# Substitutions in a minibinder against UPF0250 protein mma_3250

The target was UPF0250 protein mma_3250 from Janthinobacterium sp.

Target sequence: MSELDPTESLIEYPSDFPIKVMGLAHDQFVPTIIDVVVVHDPEFHEGRIEQRPSSAGNYLSLTVTVRATSREQLDNLYRALSSHPMVKYVL

Starting binder sequence: GELEEEEGVLRIPRLGPDGPPVVIPLAGFEYDSDVLDMLLEQLRENTTNSPEFVETAIAIVERRLARLRQ

The two are predicted to dock like this:
């Protein structure tokens, strides 16, 4: 690692990249997020999702593992997820 | 800068210094420990940024939780 700083994020392309999508616990949340992600990763499917309910059960976090092919693709996906009304935050 | 963000936003450079930061609207979670606890767990799982940066982000969220729990 010849150049390391606190903000560095090293992403290889292509790779499997986990994105955490947090929203209200809602039975439409998973299907809705699948529809968003598939636009940016056409091979994506529900088998690439891990679900984690919050401790009190009010929220649901989805770890969606996407096939990242470029920074531009990830930028566009993060923007689409972050702007979605069902989403509280994306990480 | 990110520590002094009084508008309640946490910016995380998940895509590196040249990409736009991931923006977490902490102000929207001001009274919701359930959201903040989940966010803390997920920050601890972040392996794409340096451990030093991640620990700084964790401290910001922990301070909000501490204020909420007083």
């Amino acid at each position: 690692m010849s150049e390391l700083d606190p903000t560095e994020s090293l992403i290889e392309y292509p790779s499997d990249f986990p994105i955490k999508v947090m929203g209200l616990a809602h039975d439409q949340f998973v299907p809705t997020i699948i529809d968003v992600v598939v636009v940016h990763d056409p091979e994506f499917h529900e088998g690439r999702i891990e679900q984690r309910p919050s401790s009190a059960g009010n929220y649901l976090s989805l770890t969606v593992t996407v096939r990242a092919t470029s920074r531009e693709q990830l930028d566009n996906l993060y923007r689409a997820l972050s702007s979605h009304p069902m989403v509280k935050y994306v990480l | 800068g990110e520590l002094e963000e009084e508008e309640g936003v946490l910016r995380i450079p998940r895509l590196g210094p040249d990409g736009p930061p991931v923006v977490i609207p902490l102000a929207g979670f001001e009274y919701d420990s359930d959201v903040l606890d989940m966010l803390l767990e997920q920050l601890r799982e972040n392996t794409t940024n340096s451990p030093e940066f991640v620990e700084t982000a964790i401290a910001i969220v922990e301070r909000r939780l501490a204020r909420l729990r007083q």

All structures and effects on binding described here were computed, and none was measured.

1. R14A/L15K/V22I/F29L left predicted binding about where it was in the starting design, which was retained. In the binder's loops, A14 lost the arginine's contact with target F17, K15 settled against target S9, and position 29 moved from target Y89 to K88. The binder's I22 rested on target L91, as valine had. These gains and losses may have cancelled out.

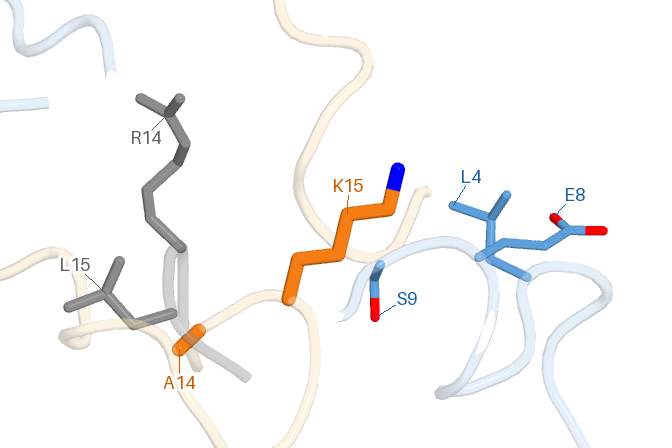
L15K and R14A near target L4, E8 and S9, with the old binder laid onto the new pose, old side chains in gray, new ones in orange and target residues in blue. These views use one predicted model apiece and draw its polar contacts as dashes; only those that persist from model to model count as bonds in the text.

2. V22T/Q42D performed on a par with the starting design in silico and was not kept. On the binder's first helix, D42 preserved glutamine's hydrogen bonds to target S61 and Y89 and added salt bridges to target K20 and R52. The binder's T22 hydrogen-bonded to the backbone of target V90. However, the pose shifted and binder D34 lost its bonds to target N58, possibly offsetting the new interactions.

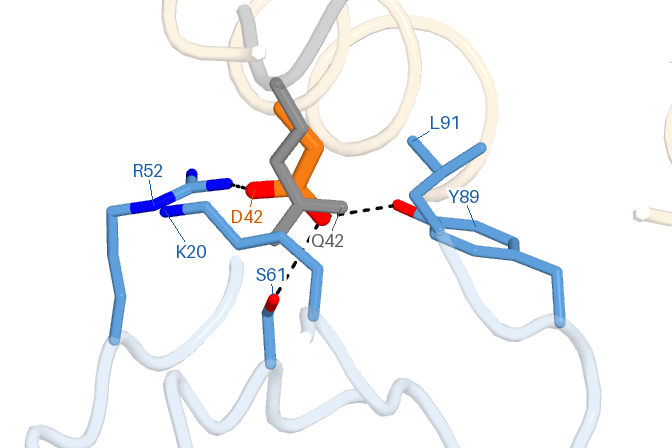
Q42D with target K20, R52, S61, Y89 and L91.

3. V35A outperformed the starting design in silico and became the best design so far. Valine, in the binder's first helix, had touched target Y59 and Y89, whereas alanine reached only Y59. Since contacts were lost rather than gained, they do not explain the result. One possibility is that a small side chain fitted more easily beside the two rings; alanine also generally suits a helix better than valine does.

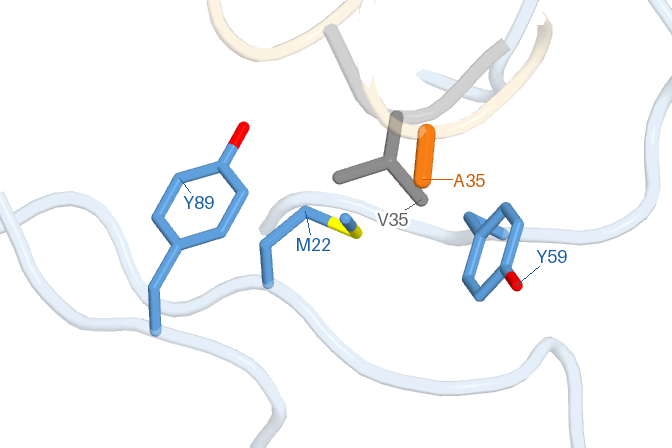
V35A beside target M22, Y59 and Y89.

4. With P20D/A35M, predicted binding was weaker than for the V35A design, and both substitutions were dropped. The binder's loop residue D20 formed a salt bridge with target R79 but lay near the like charge of target D75. The longer binder M35 reached beyond target Y59 to K88 and Y89, the pose shifted, and binder F29 left target Y89. Crowding by methionine is a plausible cause, though it was not tested alone.

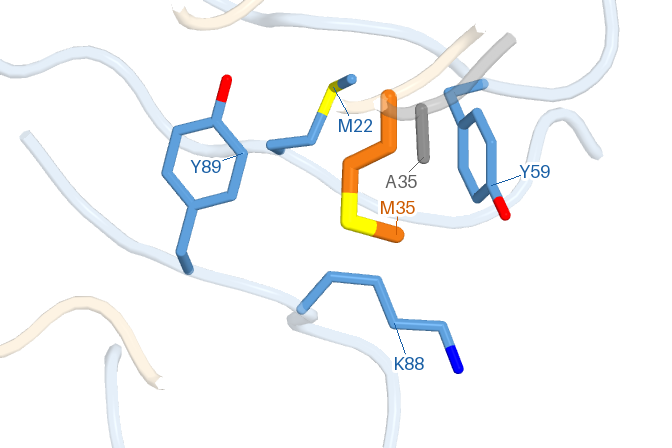
A35M among target M22, Y59, K88 and Y89.

5. E2P/P20D improved the modelled interface, and this mutant became the best design so far. Binder position 2 had no lasting contact with the target before or after. Where binder P20 had leaned on target D75 and Y78, aspartate bonded through its backbone to D75 and paired with target R79. Binder R14 also gained a salt bridge to target D75. The contacts point to P20D, although an indirect effect of E2P cannot be excluded, and they make A35M the likelier liability in mutant 4.

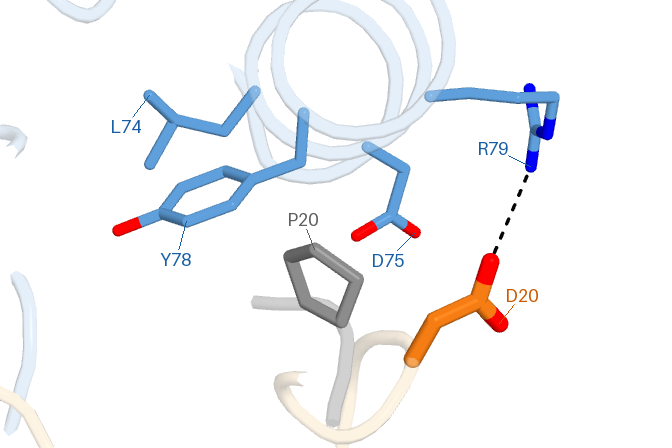
P20D with target L74, D75, Y78 and R79.

6. Computed binding went down sharply with L15K/G16Y/D32S, which was discarded. Binder position 15 moved from target L10 to F17 and P18, while the new Y16 lay against target F17, R71, L74 and Y78 and bonded to D75. The binder's S32 kept the hydrogen bond to target Y59, but its R14 lost the salt bridge to target D75. These contacts do not readily account for so large a drop, and no single substitution could be blamed.

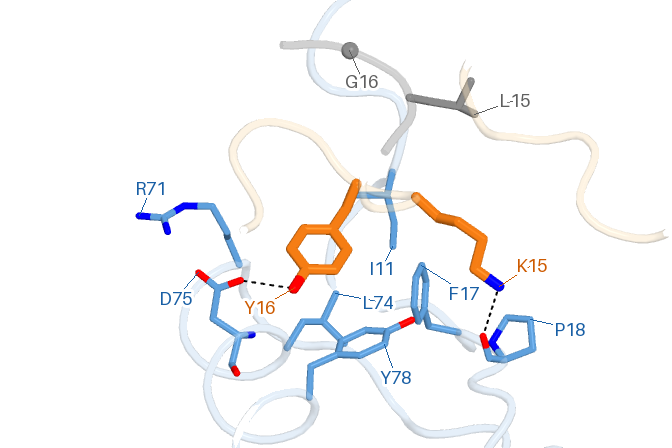
G16Y and L15K near target F17, P18, R71, L74, D75 and Y78, with the old binder laid onto the new pose.

7. P17E/L39I/L43N/T48L underperformed mutant 5 by a wide margin in silico and was set aside. Binder P17 had touched target T7; glutamate there paired with target R71 but approached the negative target E8. In the binder's first helix, I39 lacked the earlier backbone bond to target Y89, and N43 exchanged nonpolar contact with target L91 for a hydrogen bond to Y89. Binder L48 held on to target F17 but not P18. Charge repulsion and lost packing may both have contributed.

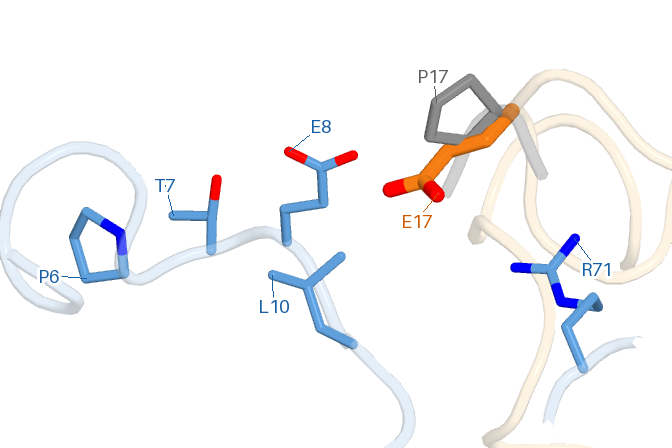
P17E with target P6, T7, E8, L10 and R71.

8. D20I/Q42D/T48S was expected to hurt binding, so mutant 5 remained the best design so far. The binder's I20 touched target D75 and R79 without aspartate's backbone bond or salt bridge, and its smaller S48 no longer reached target P18. Binder D42 gained a salt bridge to target R52 while binder E45 lost one, so the added charge may have brought little net benefit.

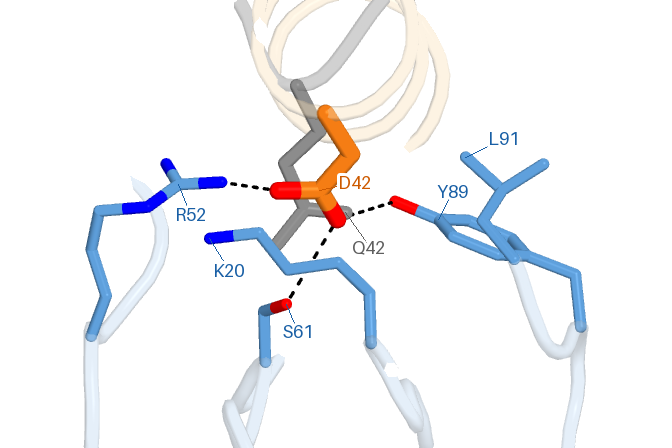
Q42D alongside target K20, R52, S61, Y89 and L91.

9. Q42D alone made no appreciable difference to predicted binding and was not carried forward. The aspartate again paired with target K20 and R52, a natural match of charges. Elsewhere, binder R14 lost its salt bridge to target D75, and binder D20 switched from target R79 to R71. An attractive local pairing thus did not translate into an overall gain.

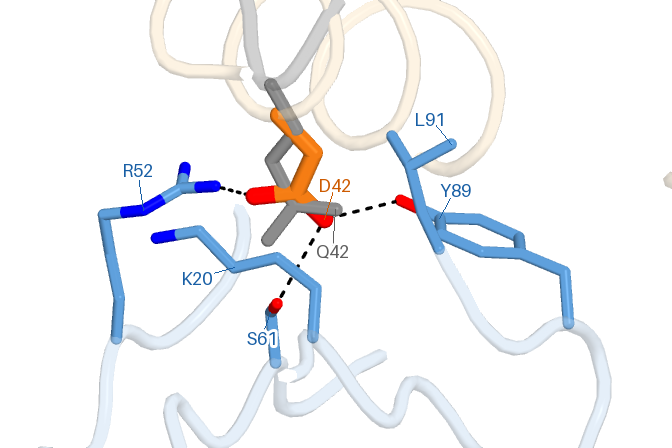
Q42D and the target residues K20, R52, S61, Y89 and L91.

10. D20I/V22T/F29L came out level with mutant 5 in silico and did not replace it. The pose shifted, and binder positions 20 and 22 lost their steady hold on target D75, Y78, R79 and L91. The binder's L29 touched target Y59 and K88 as well as Y89, which perhaps compensated.

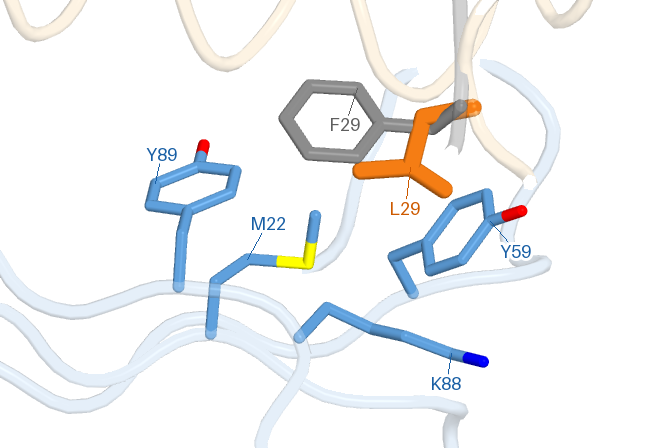
F29L with target M22, Y59, K88 and Y89.

11. Predicted binding was slightly stronger with G16Y/D20I/Q42D/N49L, making it the best design so far. Where glycine had made no stable contact, binder Y16 lay against target I11, F17, R71 and L74. Binder I20 kept the backbone bond to target D75 and packed along Y78 and R79. The binder's D42 bridged target K20 and R52, and its L49 rested on target L91, which asparagine had only grazed. Added nonpolar contact may explain the small gain, but the credit cannot be divided among the four. Y16 was evidently tolerable in this company, despite the result of mutant 6.

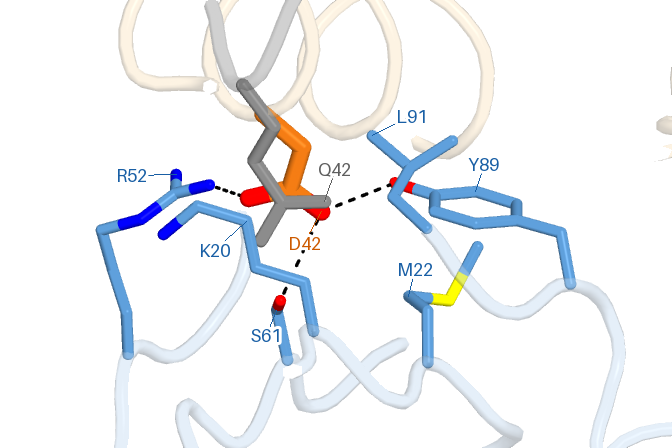
Q42D with target K20, M22, R52, S61, Y89 and L91.

12. R14S/V22I left computed binding essentially unchanged from mutant 11 and was not adopted. Binder R14 had by now only brushed the target, so serine probably gave up little. On the binder's second strand, I22 touched target Y78 in addition to L91, but binder I20 lost its backbone bond to target D75 and its contact with R79.

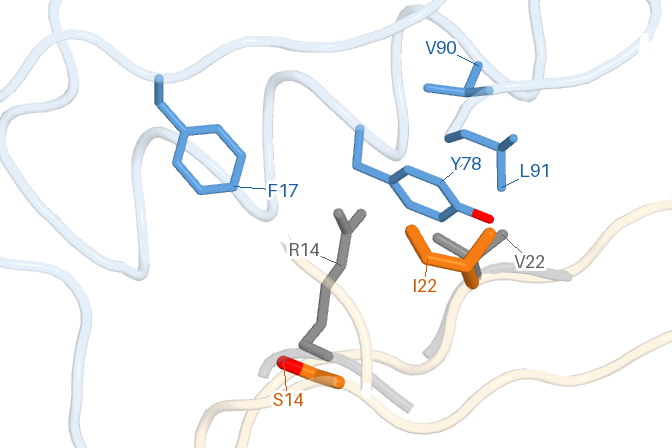
V22I and R14S with target F17, Y78, V90 and L91.

13. The modelled interface probably deteriorated with G19K/I20N/T48V, and mutant 11 was retained. Binder N20 gave up isoleucine's contacts with target D75, Y78 and R79, while binder K19 lay against target S2, L4 and L10. The backbone bond from binder V23 to target Y78 also disappeared. Binder V48 preserved the contacts with target F17 and P18, so the loop's looser hold on the target helix seems the likelier cause.

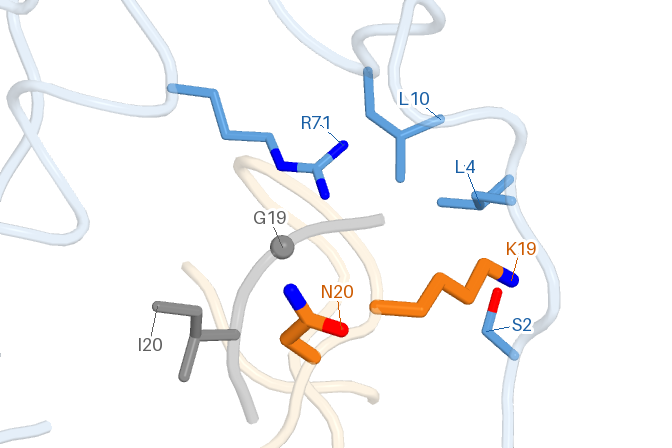
G19K and I20N near target S2, L4, L10 and R71, with the old binder laid onto the new pose.

14. L15K/D18G/V22I was expected neither to help nor to hurt, and was not kept. Binder K15 only skimmed target L10, binder G18 replaced packing against target R71 with a backbone hydrogen bond, and binder I22 again reached target Y78. Against these small additions, binder I24 lost contact with target Y89 and binder D42 lost its salt bridge to target K20.

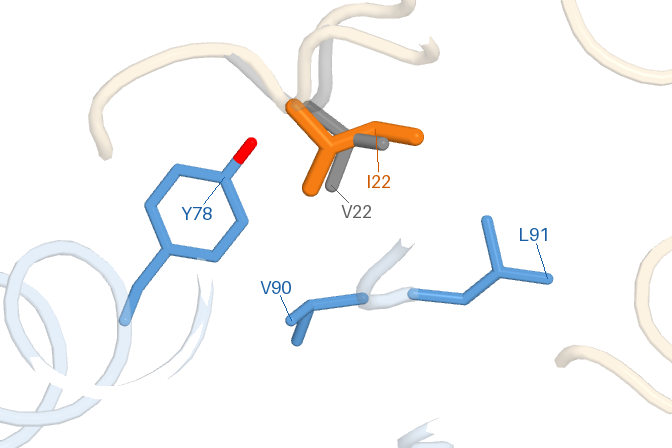
V22I beside target Y78, V90 and L91.

15. For D18G/I20P/V22I/T56E, predicted binding was about the same, leaving mutant 11 in place. Binder P20 covered target D75, Y78 and R79 as isoleucine had, though without the backbone bond. Binder I22 added contact with target Y78, while binder G18 lost touch with target R71. Position 56, in the binder's second helix, had no steady target partner as either residue.

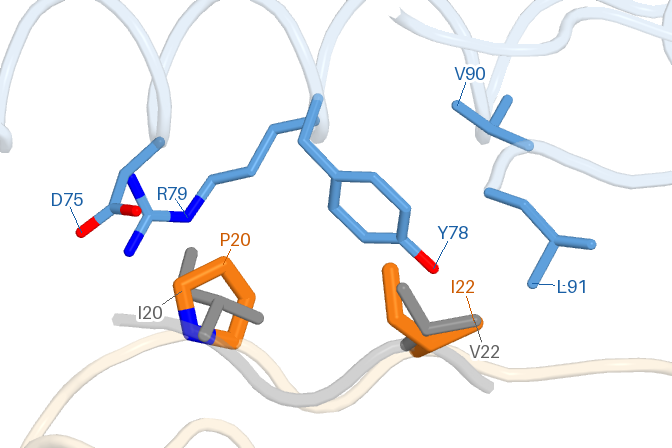
I20P and V22I with target D75, Y78, R79, V90 and L91.

16. L15K/D18G/F29L slightly outperformed mutant 11 in silico and was carried forward. Binder K15 formed a backbone-to-backbone hydrogen bond with target S9, which leucine had scarcely reached, and the backbone of binder G18 bonded to target R71. Binder L29 stayed on target Y89, as phenylalanine had. The new backbone bonds may have helped, but L15K and D18G had brought no gain alongside V22I in mutant 14, so the benefit could be assigned only to the combination.

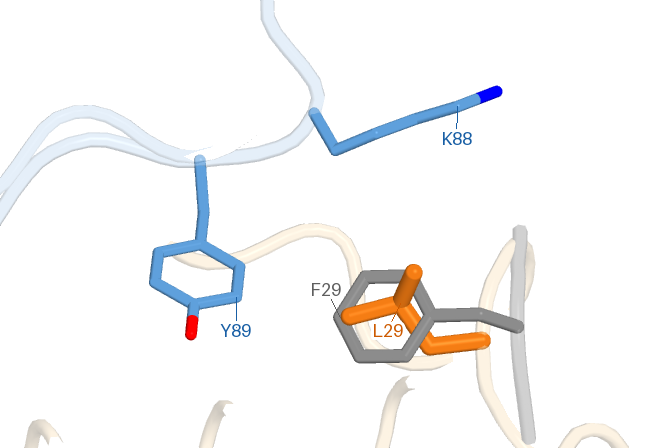
F29L beside target K88 and Y89.

Mutant 16 was the best design overall. It differed from the start by E2P/L15K/G16Y/D18G/P20I/F29L/V35A/Q42D/N49L, its predicted binding was far stronger, and its interface was modelled with confidence.

Final binder sequence: GPLEEEEGVLRIPRKYPGGIPVVIPLAGLEYDSDALDMLLEDLRENTTLSPEFVETAIAIVERRLARLRQ

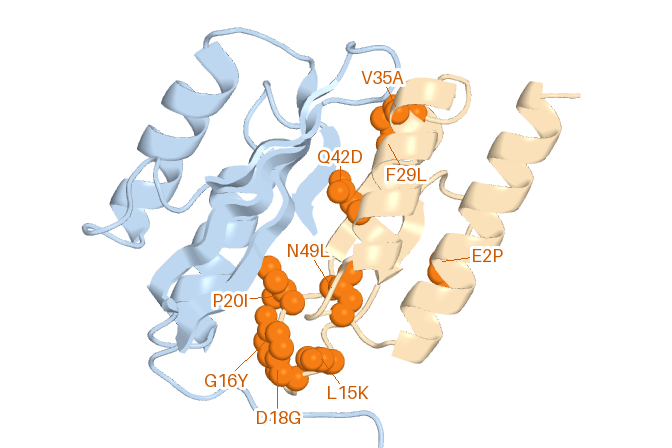
The final complex, with the target in pale blue, the binder in pale orange and side chains that differ from the start as orange spheres.

The predictions favored a binder helix laid against the target's strands. In that helix, D34 hydrogen-bonded to the target's S54 to N58 loop, M38 spread across target M22, R52 and Y59, and L39 met target Y89. Alanine at binder position 35, facing target Y59, was the only substitution predicted to help on its own. Binder position 42 accepted glutamine or aspartate, both bonding to target S61 and Y89, and acidic side chains at 42 and 45 complemented target R52 and K20.

Around this helix, the favored designs placed nonpolar binder residues at 22, 24, 29, 43 and 49 against target Y78, Y89 and L91, and binder T48 against target F17 and P18. The binder's loop contributed backbone bonds at 15 and 18, an aromatic ring at 16, and aspartate or isoleucine at 20, held against target D75 and R79. The predictions argued against bulk at binder position 35. More tentatively, because these substitutions were tried only in combination, they disfavored glutamate at 17, lysine at 19, asparagine at 20 or 43, and serine at 32 or 48 of the binder.